The target was an IraD/Gp25-like domain-containing protein from bacteria.

Target sequence: MVAEDESIRQAILLLISTVPGERVMRPSYGCLLHRLIFSPNDDTTAGLAIHYVRQALERWEPRIDILKIDAGRNETDPGRLDVSLAYRVRATLRTDELIIPVRLTDEVPA

Starting antibody Fv, numbered sequentially along each chain: VH: QVQLQESGPGLVKPSQTLSLTCSFSGFSLSTGFLGVGWIRQPSGKGLEWLAHISWRGKEFYNPSLKSRLTISKDTSKNQVSLKITSVTAADTAVYFCARRVIILQTFDSWGQGTLVTVSS VL: DIQMTQSTSSLSASVGDRVTITCRASQSIESLLNWYQQKPGKAVKLLIYWAYVLHSGVPSRFSGSGSGTDYTLTISSLQQEDFATYFCQQTHRAPFTFGQGTKLEIK

The two are predicted to dock like this:
């Protein structure tokens, strides 16, 4: 993986993990995934997660093309929603995939 | 600036209850899907997660210690407390509090720790 | 409980060296792994979460990799301020267990 692709990967993960208002210099920067906490882990919540991730990336990460965003309940942890993102770096045309493990509850799996 | 600071007794006698307080600033347990946890480190040894409490007051304990631990919060004072009953020399350690970021499953900001020695 | 093993308890290295620290889980933790840095008398610092994501403010010379049970922390060009003890921690299942630590010392 080239250094530029790794830098973009890190920027995506920072964006998705940031709640808007956390950054003083850019208060609208971030992703609204936190709004899904305590939502049922169903197809509606998965659709909202896809929407929030797409919205954040379209606004804040212009260096990629989004190829696919999908979301689903983790098979072994019902409080975990896994958001998968496939993207292409525009400058290099290389693709990458990420899984973002979104916690919908404050429960802790044993 | 997120800051956490532990306070505790320094010295506790065996069989007594150890009480610790974490005072924090730069965040609140009223919003933001945050928590505060306690981690300890015996001298020259590794780190052990003890407990954490979420912003809505849900308590989570290390099962090996659960019968002796009580965690609580006072959101208005920005404080979280931990009690450990029936202490022994094995409870001698540096005790840290740390902010739990629930969505990320991290402890992203830690206090400097406070040494507690259990001795007769 | 998931055991986390850092097989090397101590490493000696010089400024400028590339250093790799390993961590093994007793079962798959699905990349739910954190790396922390500890210096005496200082607060513990989060370096990496989700196995490879740098925490805010962490220098780019730090990187993480791995999946399943085997994970590594790499420092690409060691700096004077990097001499510390490094711990991995799994967050897949409670109790959230730590590795024993790897102390990185100046050669």

All structures were predicted, and every binding outcome was inferred from them rather than measured.

## Mutant 1

Predicted effect on affinity, heavy-chain F60->L with I102->E: detrimental. F60 in CDR-H2 had rested on target D106, E107 and V108, and I102 in CDR-H3 on D106. The mutant gave no reliable pose. A glutamate beside this acidic loop may have been repelled, but neither substitution was tested alone.

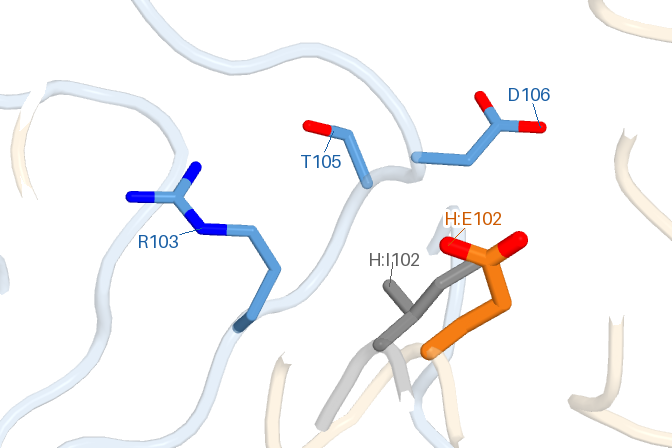
Heavy-chain I102->E, with the old side chain in gray, the new in orange, and target R103, T105 and D106 in blue. Each close-up shows one of several predicted models, with close polar atoms joined by dashes; some don't hold up in repeat predictions, and the text doesn't count them.

## Mutant 2

For the heavy-chain I103->E variant, predicted binding was far worse than for the start. This CDR-H3 isoleucine had packed against H34 in a target helix, and with glutamate the complex could not be confidently placed. The site probably needed a nonpolar side chain.

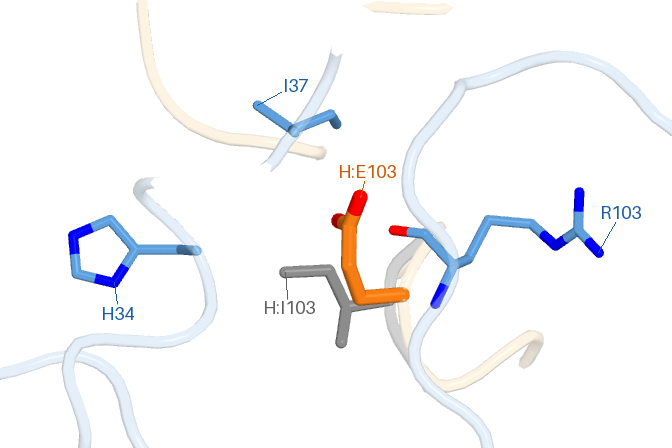
Heavy-chain I103->E, laid onto the earlier design's pose, near target H34, I37 and R103.

## Mutant 3

Modelled binding after light-chain V53->N was weaker. V53 in CDR-L2 had touched L13 on a target helix, and the mutant's pose was uncertain. A polar amide was probably a poor partner for that leucine.

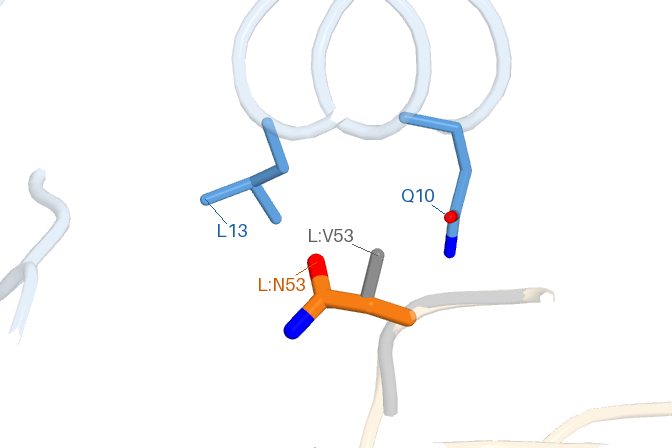
Light-chain V53->N, overlaid on the earlier design's pose, beside target Q10 and L13.

## Mutant 4

When we introduced heavy-chain E59->K and F60->H, predicted binding held steady, and neither was kept. Position 59 in CDR-H2 made no lasting target contact with either charge. H60 still lay against target E107 and V108 and hydrogen-bonded to the D106 backbone, suggesting that another flat ring could serve here.

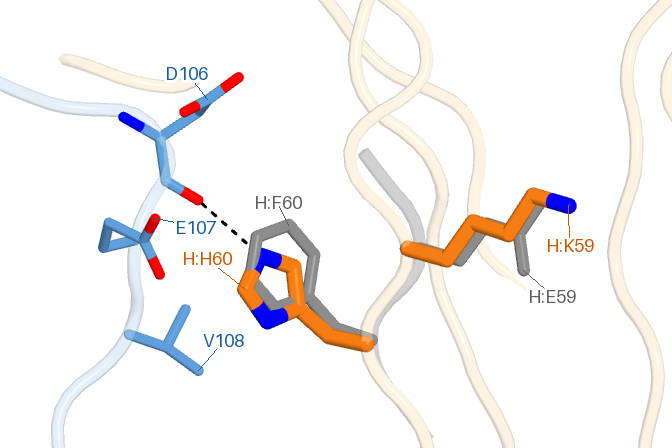
Heavy-chain F60->H and E59->K with target D106, E107 and V108.

## Mutant 5

Expected effect on affinity, light-chain Y49->M: detrimental. This framework tyrosine had hydrogen-bonded to target S17. No dependable pose emerged with methionine, whose lack of a hydroxyl or ring may explain the loss.

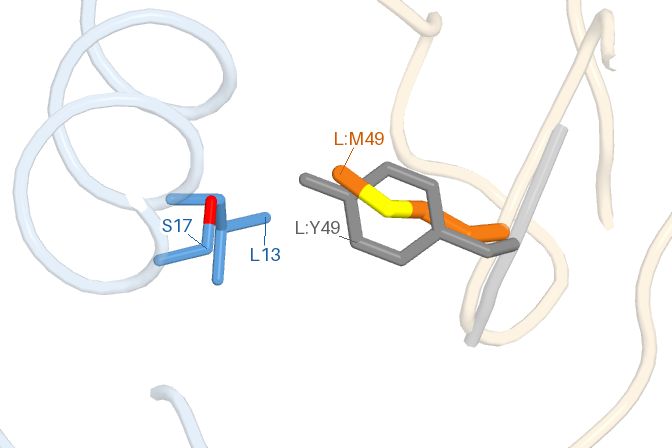
Light-chain Y49->M beside target L13 and S17.

## Mutant 6

For the light-chain Y52->D variant, the interface was predicted to bind worse. Y52 in CDR-L2 had packed against target R9 and L13, with a hydrogen bond to R9 and a backbone hydrogen bond to Q10. Aspartate could in principle pair with R9, but the pose was unresolved. Charge apparently could not replace the lost nonpolar surface.

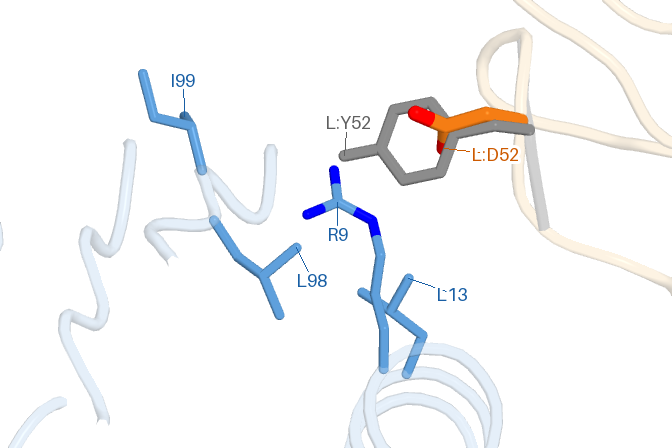
Light-chain Y52->D, placed on the earlier design's pose, with target R9, L13, L98 and I99.

## Mutant 7

Computed binding after heavy-chain I103->F was far stronger. Where isoleucine had touched target H34, phenylalanine reached L33 and I37, probably filling this hydrophobic patch more fully. Some packing was lost elsewhere: heavy-chain W55 on target I37, and light-chain W50 and Y52 on target L13 and R9, respectively. This mutant replaced the start as the best design so far.

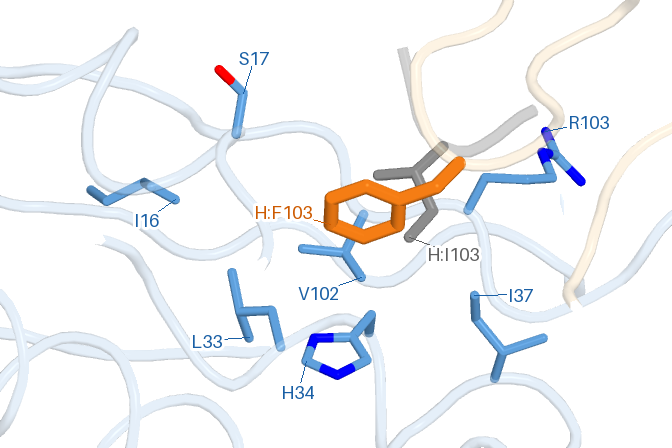
Heavy-chain I103->F among target residues including L33, H34, I37 and V102.

## Mutant 8

When we introduced light-chain Y52->L, the prediction was tighter binding. In the best design so far, Y52 had touched target L13 and made a backbone hydrogen bond to Q10. Leucine lost that bond but packed against both R9 and L13, suggesting that nonpolar contact mattered more. Light-chain W50 also regained target L13, and heavy-chain F33 reached target R103 and T105. The substitution was carried forward.

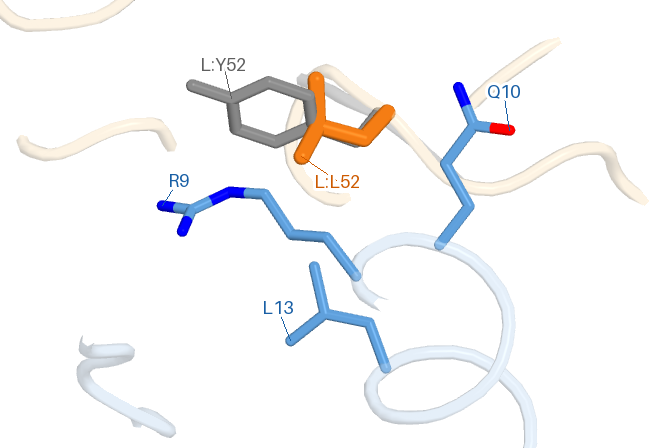
Light-chain Y52->L beside target R9, Q10 and L13.

## Mutant 9

Effect on affinity, heavy-chain W55->Y with Q105->D: none expected. Tyrosine preserved the CDR-H2 packing on target F38 and D106. In CDR-H3, D105 formed a salt bridge with target R103, which Q105 had only grazed. However, heavy-chain R100 now lay near that same arginine, and repulsion may have offset the gain. The pair was not kept.

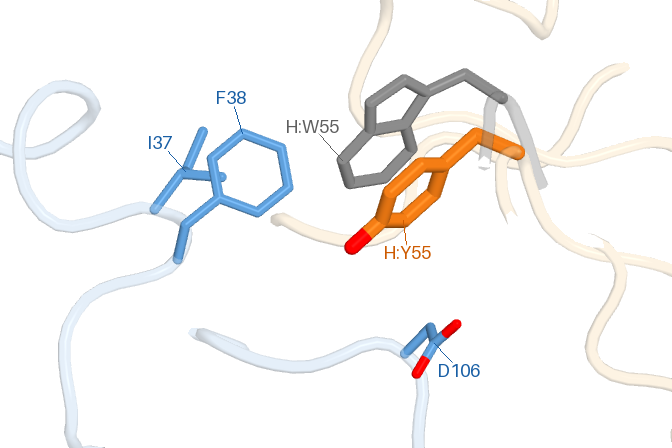
Heavy-chain W55->Y with target I37, F38 and D106.

## Mutant 10

For the light-chain R93->H variant, the modelled interface bound about as well. Histidine in CDR-L3 kept the packing on target P109 and A110 but lost the hydrogen bond to T76, which seemed to contribute little. R93 stayed.

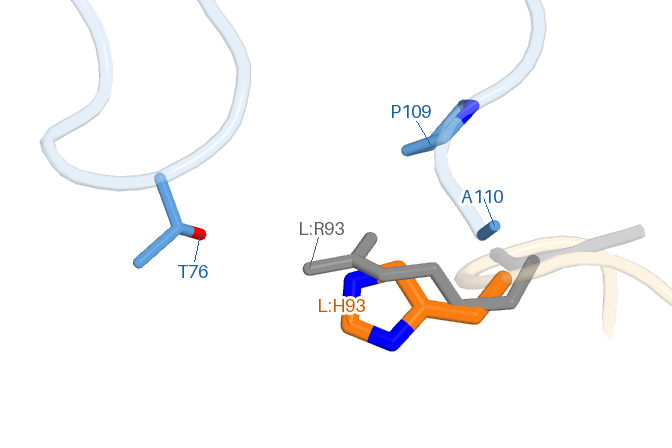
Light-chain R93->H near target T76, P109 and A110.

## Mutant 11

Predicted binding after heavy-chain G32->I and F33->G was stronger. F33 in CDR-H1 had contacted target I37, F38, R103 and T105, whereas I32 and G33 only brushed I37. CDR-H3 gained contacts, however: heavy-chain I102 met target I37, F103 met target H34, and Q105 hydrogen-bonded to target R103. The changes may have let that loop settle closer, though neither could be credited alone. Both joined the best design so far.

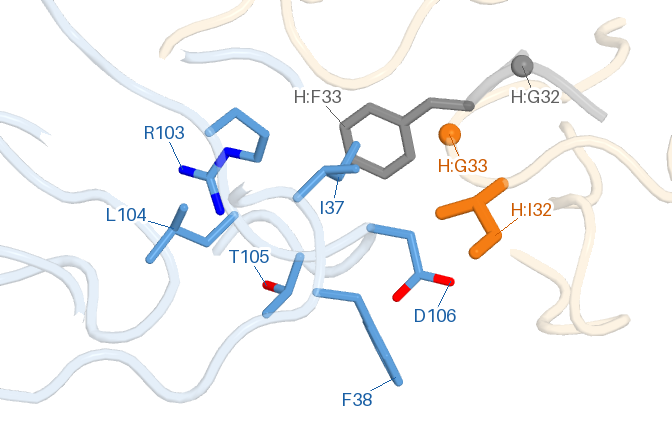
Heavy-chain G32->I and F33->G near target I37, F38, R103 and T105.

## Mutant 12

When we introduced light-chain W50->Q, computed binding became far looser, so W50 stayed. This CDR-L2 tryptophan had spanned target L13 and S17 on a helix and I100 and P101 on a strand. Glutamine retained only P101, adding a hydrogen bond to its backbone. The broad indole appeared important for bridging the two elements.

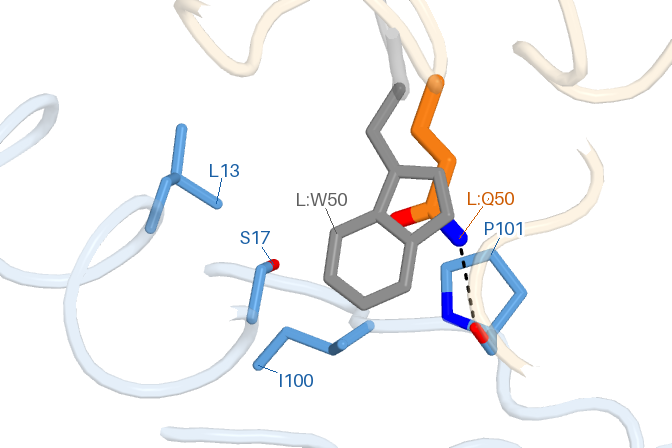
Light-chain W50->Q with target L13, S17, I100 and P101.

## Mutant 13

Predicted effect on affinity, heavy-chain K58->H with light-chain R93->Y: detrimental. Position 58 in CDR-H2 traded a salt bridge with target E107 for a hydrogen bond to D106, while heavy-chain R56 lost its own salt bridge to D106. Light-chain Y93 kept target P109 and A110 but lost T76. Poorer charge pairing was a plausible cause, although the two effects were not separated. Both were dropped.

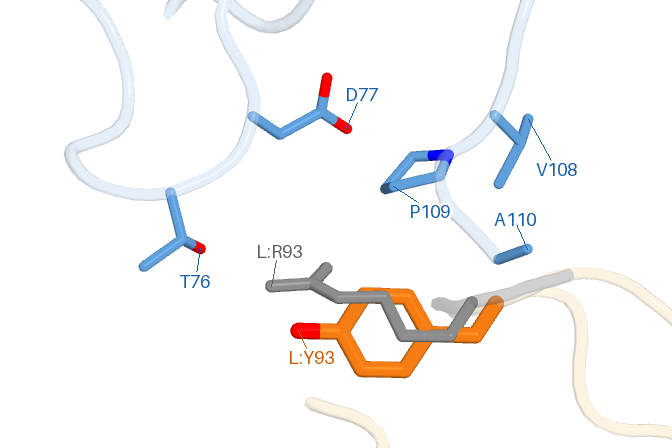
Light-chain R93->Y near target T76, D77, P109 and A110.

## Mutant 14

For the light-chain A94->S variant, the interface was expected to bind no differently. Both CDR-L3 residues made the same backbone-to-backbone hydrogen bond with target P109, which presumably tolerated either small side chain. A94 was retained.

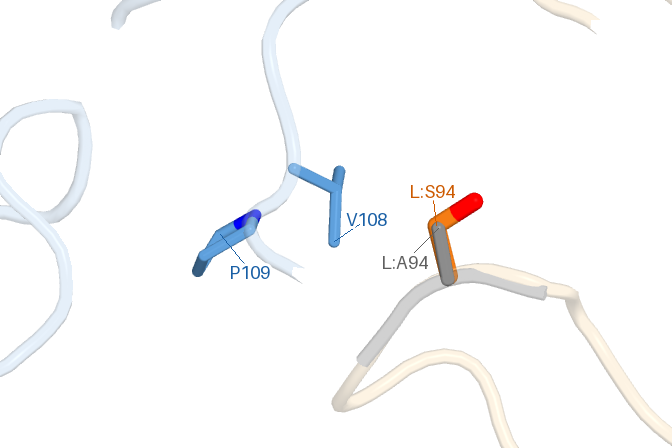
Light-chain A94->S beside target V108 and P109.

## Mutant 15

Modelled binding after heavy-chain G33->D and light-chain R93->K was about the same. D33 packed against target I37, which glycine had scarcely reached, while K93 kept target A110 but lost T76 and P109. Small gains and losses may have cancelled, and neither substitution was kept.

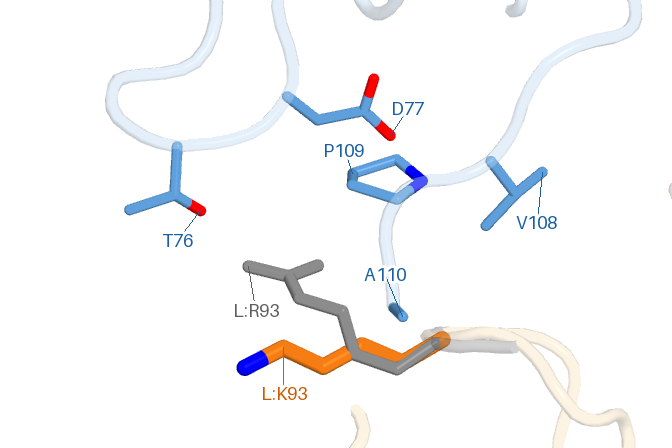
Light-chain R93->K with target T76, D77, P109 and A110.

## Mutant 16

When we introduced heavy-chain R56->T, predicted binding stayed level. The CDR-H2 arginine had touched target F38 and formed salt bridges with D106 and E107, whereas threonine made no persistent contact. Heavy-chain H52 and R100 gained a hydrogen bond and a salt bridge to target D106, respectively, perhaps compensating. R56 remained.

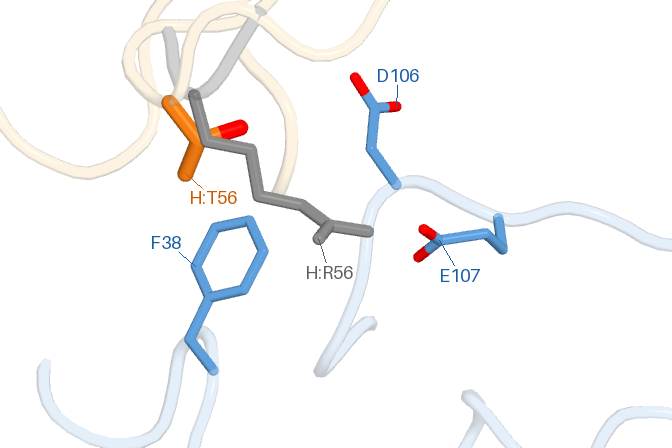
Heavy-chain R56->T near target F38, D106 and E107.

## Mutant 17

Effect on affinity, heavy-chain I102->V: none expected. Valine kept isoleucine's contacts with target I37, R103 and D106, so a slightly smaller branched side chain seemed sufficient. It was not carried forward.

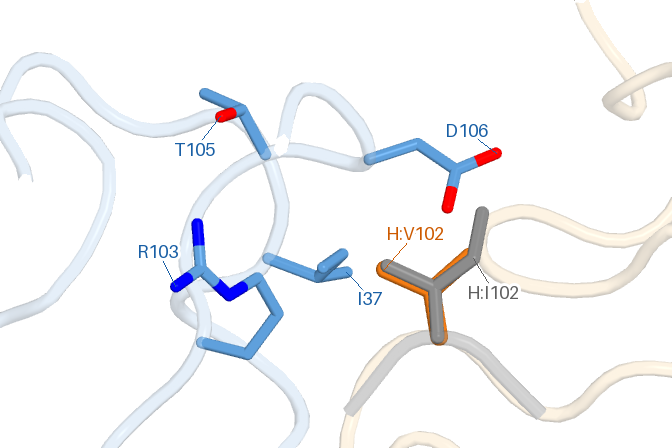
Heavy-chain I102->V with target I37, R103, T105 and D106.

## The best design and what the predictions favored

Mutant 11 was the best overall, with a confidently modelled interface and far stronger predicted binding than the start. It carried heavy-chain G32->I, F33->G and I103->F, and light-chain Y52->L.

Final sequence: VH: QVQLQESGPGLVKPSQTLSLTCSFSGFSLSTIGLGVGWIRQPSGKGLEWLAHISWRGKEFYNPSLKSRLTISKDTSKNQVSLKITSVTAADTAVYFCARRVIFLQTFDSWGQGTLVTVSS VL: DIQMTQSTSSLSASVGDRVTITCRASQSIESLLNWYQQKPGKAVKLLIYWALVLHSGVPSRFSGSGSGTDYTLTISSLQQEDFATYFCQQTHRAPFTFGQGTKLEIK

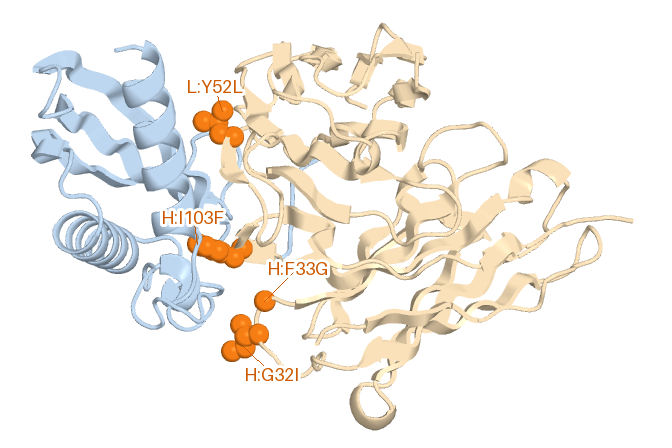
The final complex, with the target in pale blue, the binder in pale orange, and side chains that differ from the start as orange spheres.

The predictions favored nonpolar coverage of two target patches. Near target L33 and H34, heavy-chain position 103 did best as phenylalanine, and the heavy-chain I32 and G33 pair improved the design further. Around target L13, S17 and P101, the preferred light-chain residues were a broad aromatic at 50, aliphatic side chains at 52 and 53, and a hydrogen-bonding tyrosine at 49.

The acidic target loop at D106 and E107 appeared to suit positive partners such as heavy-chain K58, along with a ring at heavy-chain 60 and a branched nonpolar residue at 102, though much of that evidence came from paired substitutions. Heavy-chain 56 and light-chain 93 and 94 tolerated the single changes tried.

The predictions argued against acidic residues at heavy-chain 103, light-chain 52 and possibly heavy-chain 102, and against polar amides at light-chain 50 and 53. On the nonpolar patches, they favored preserving packing over trading it for a hydrogen bond.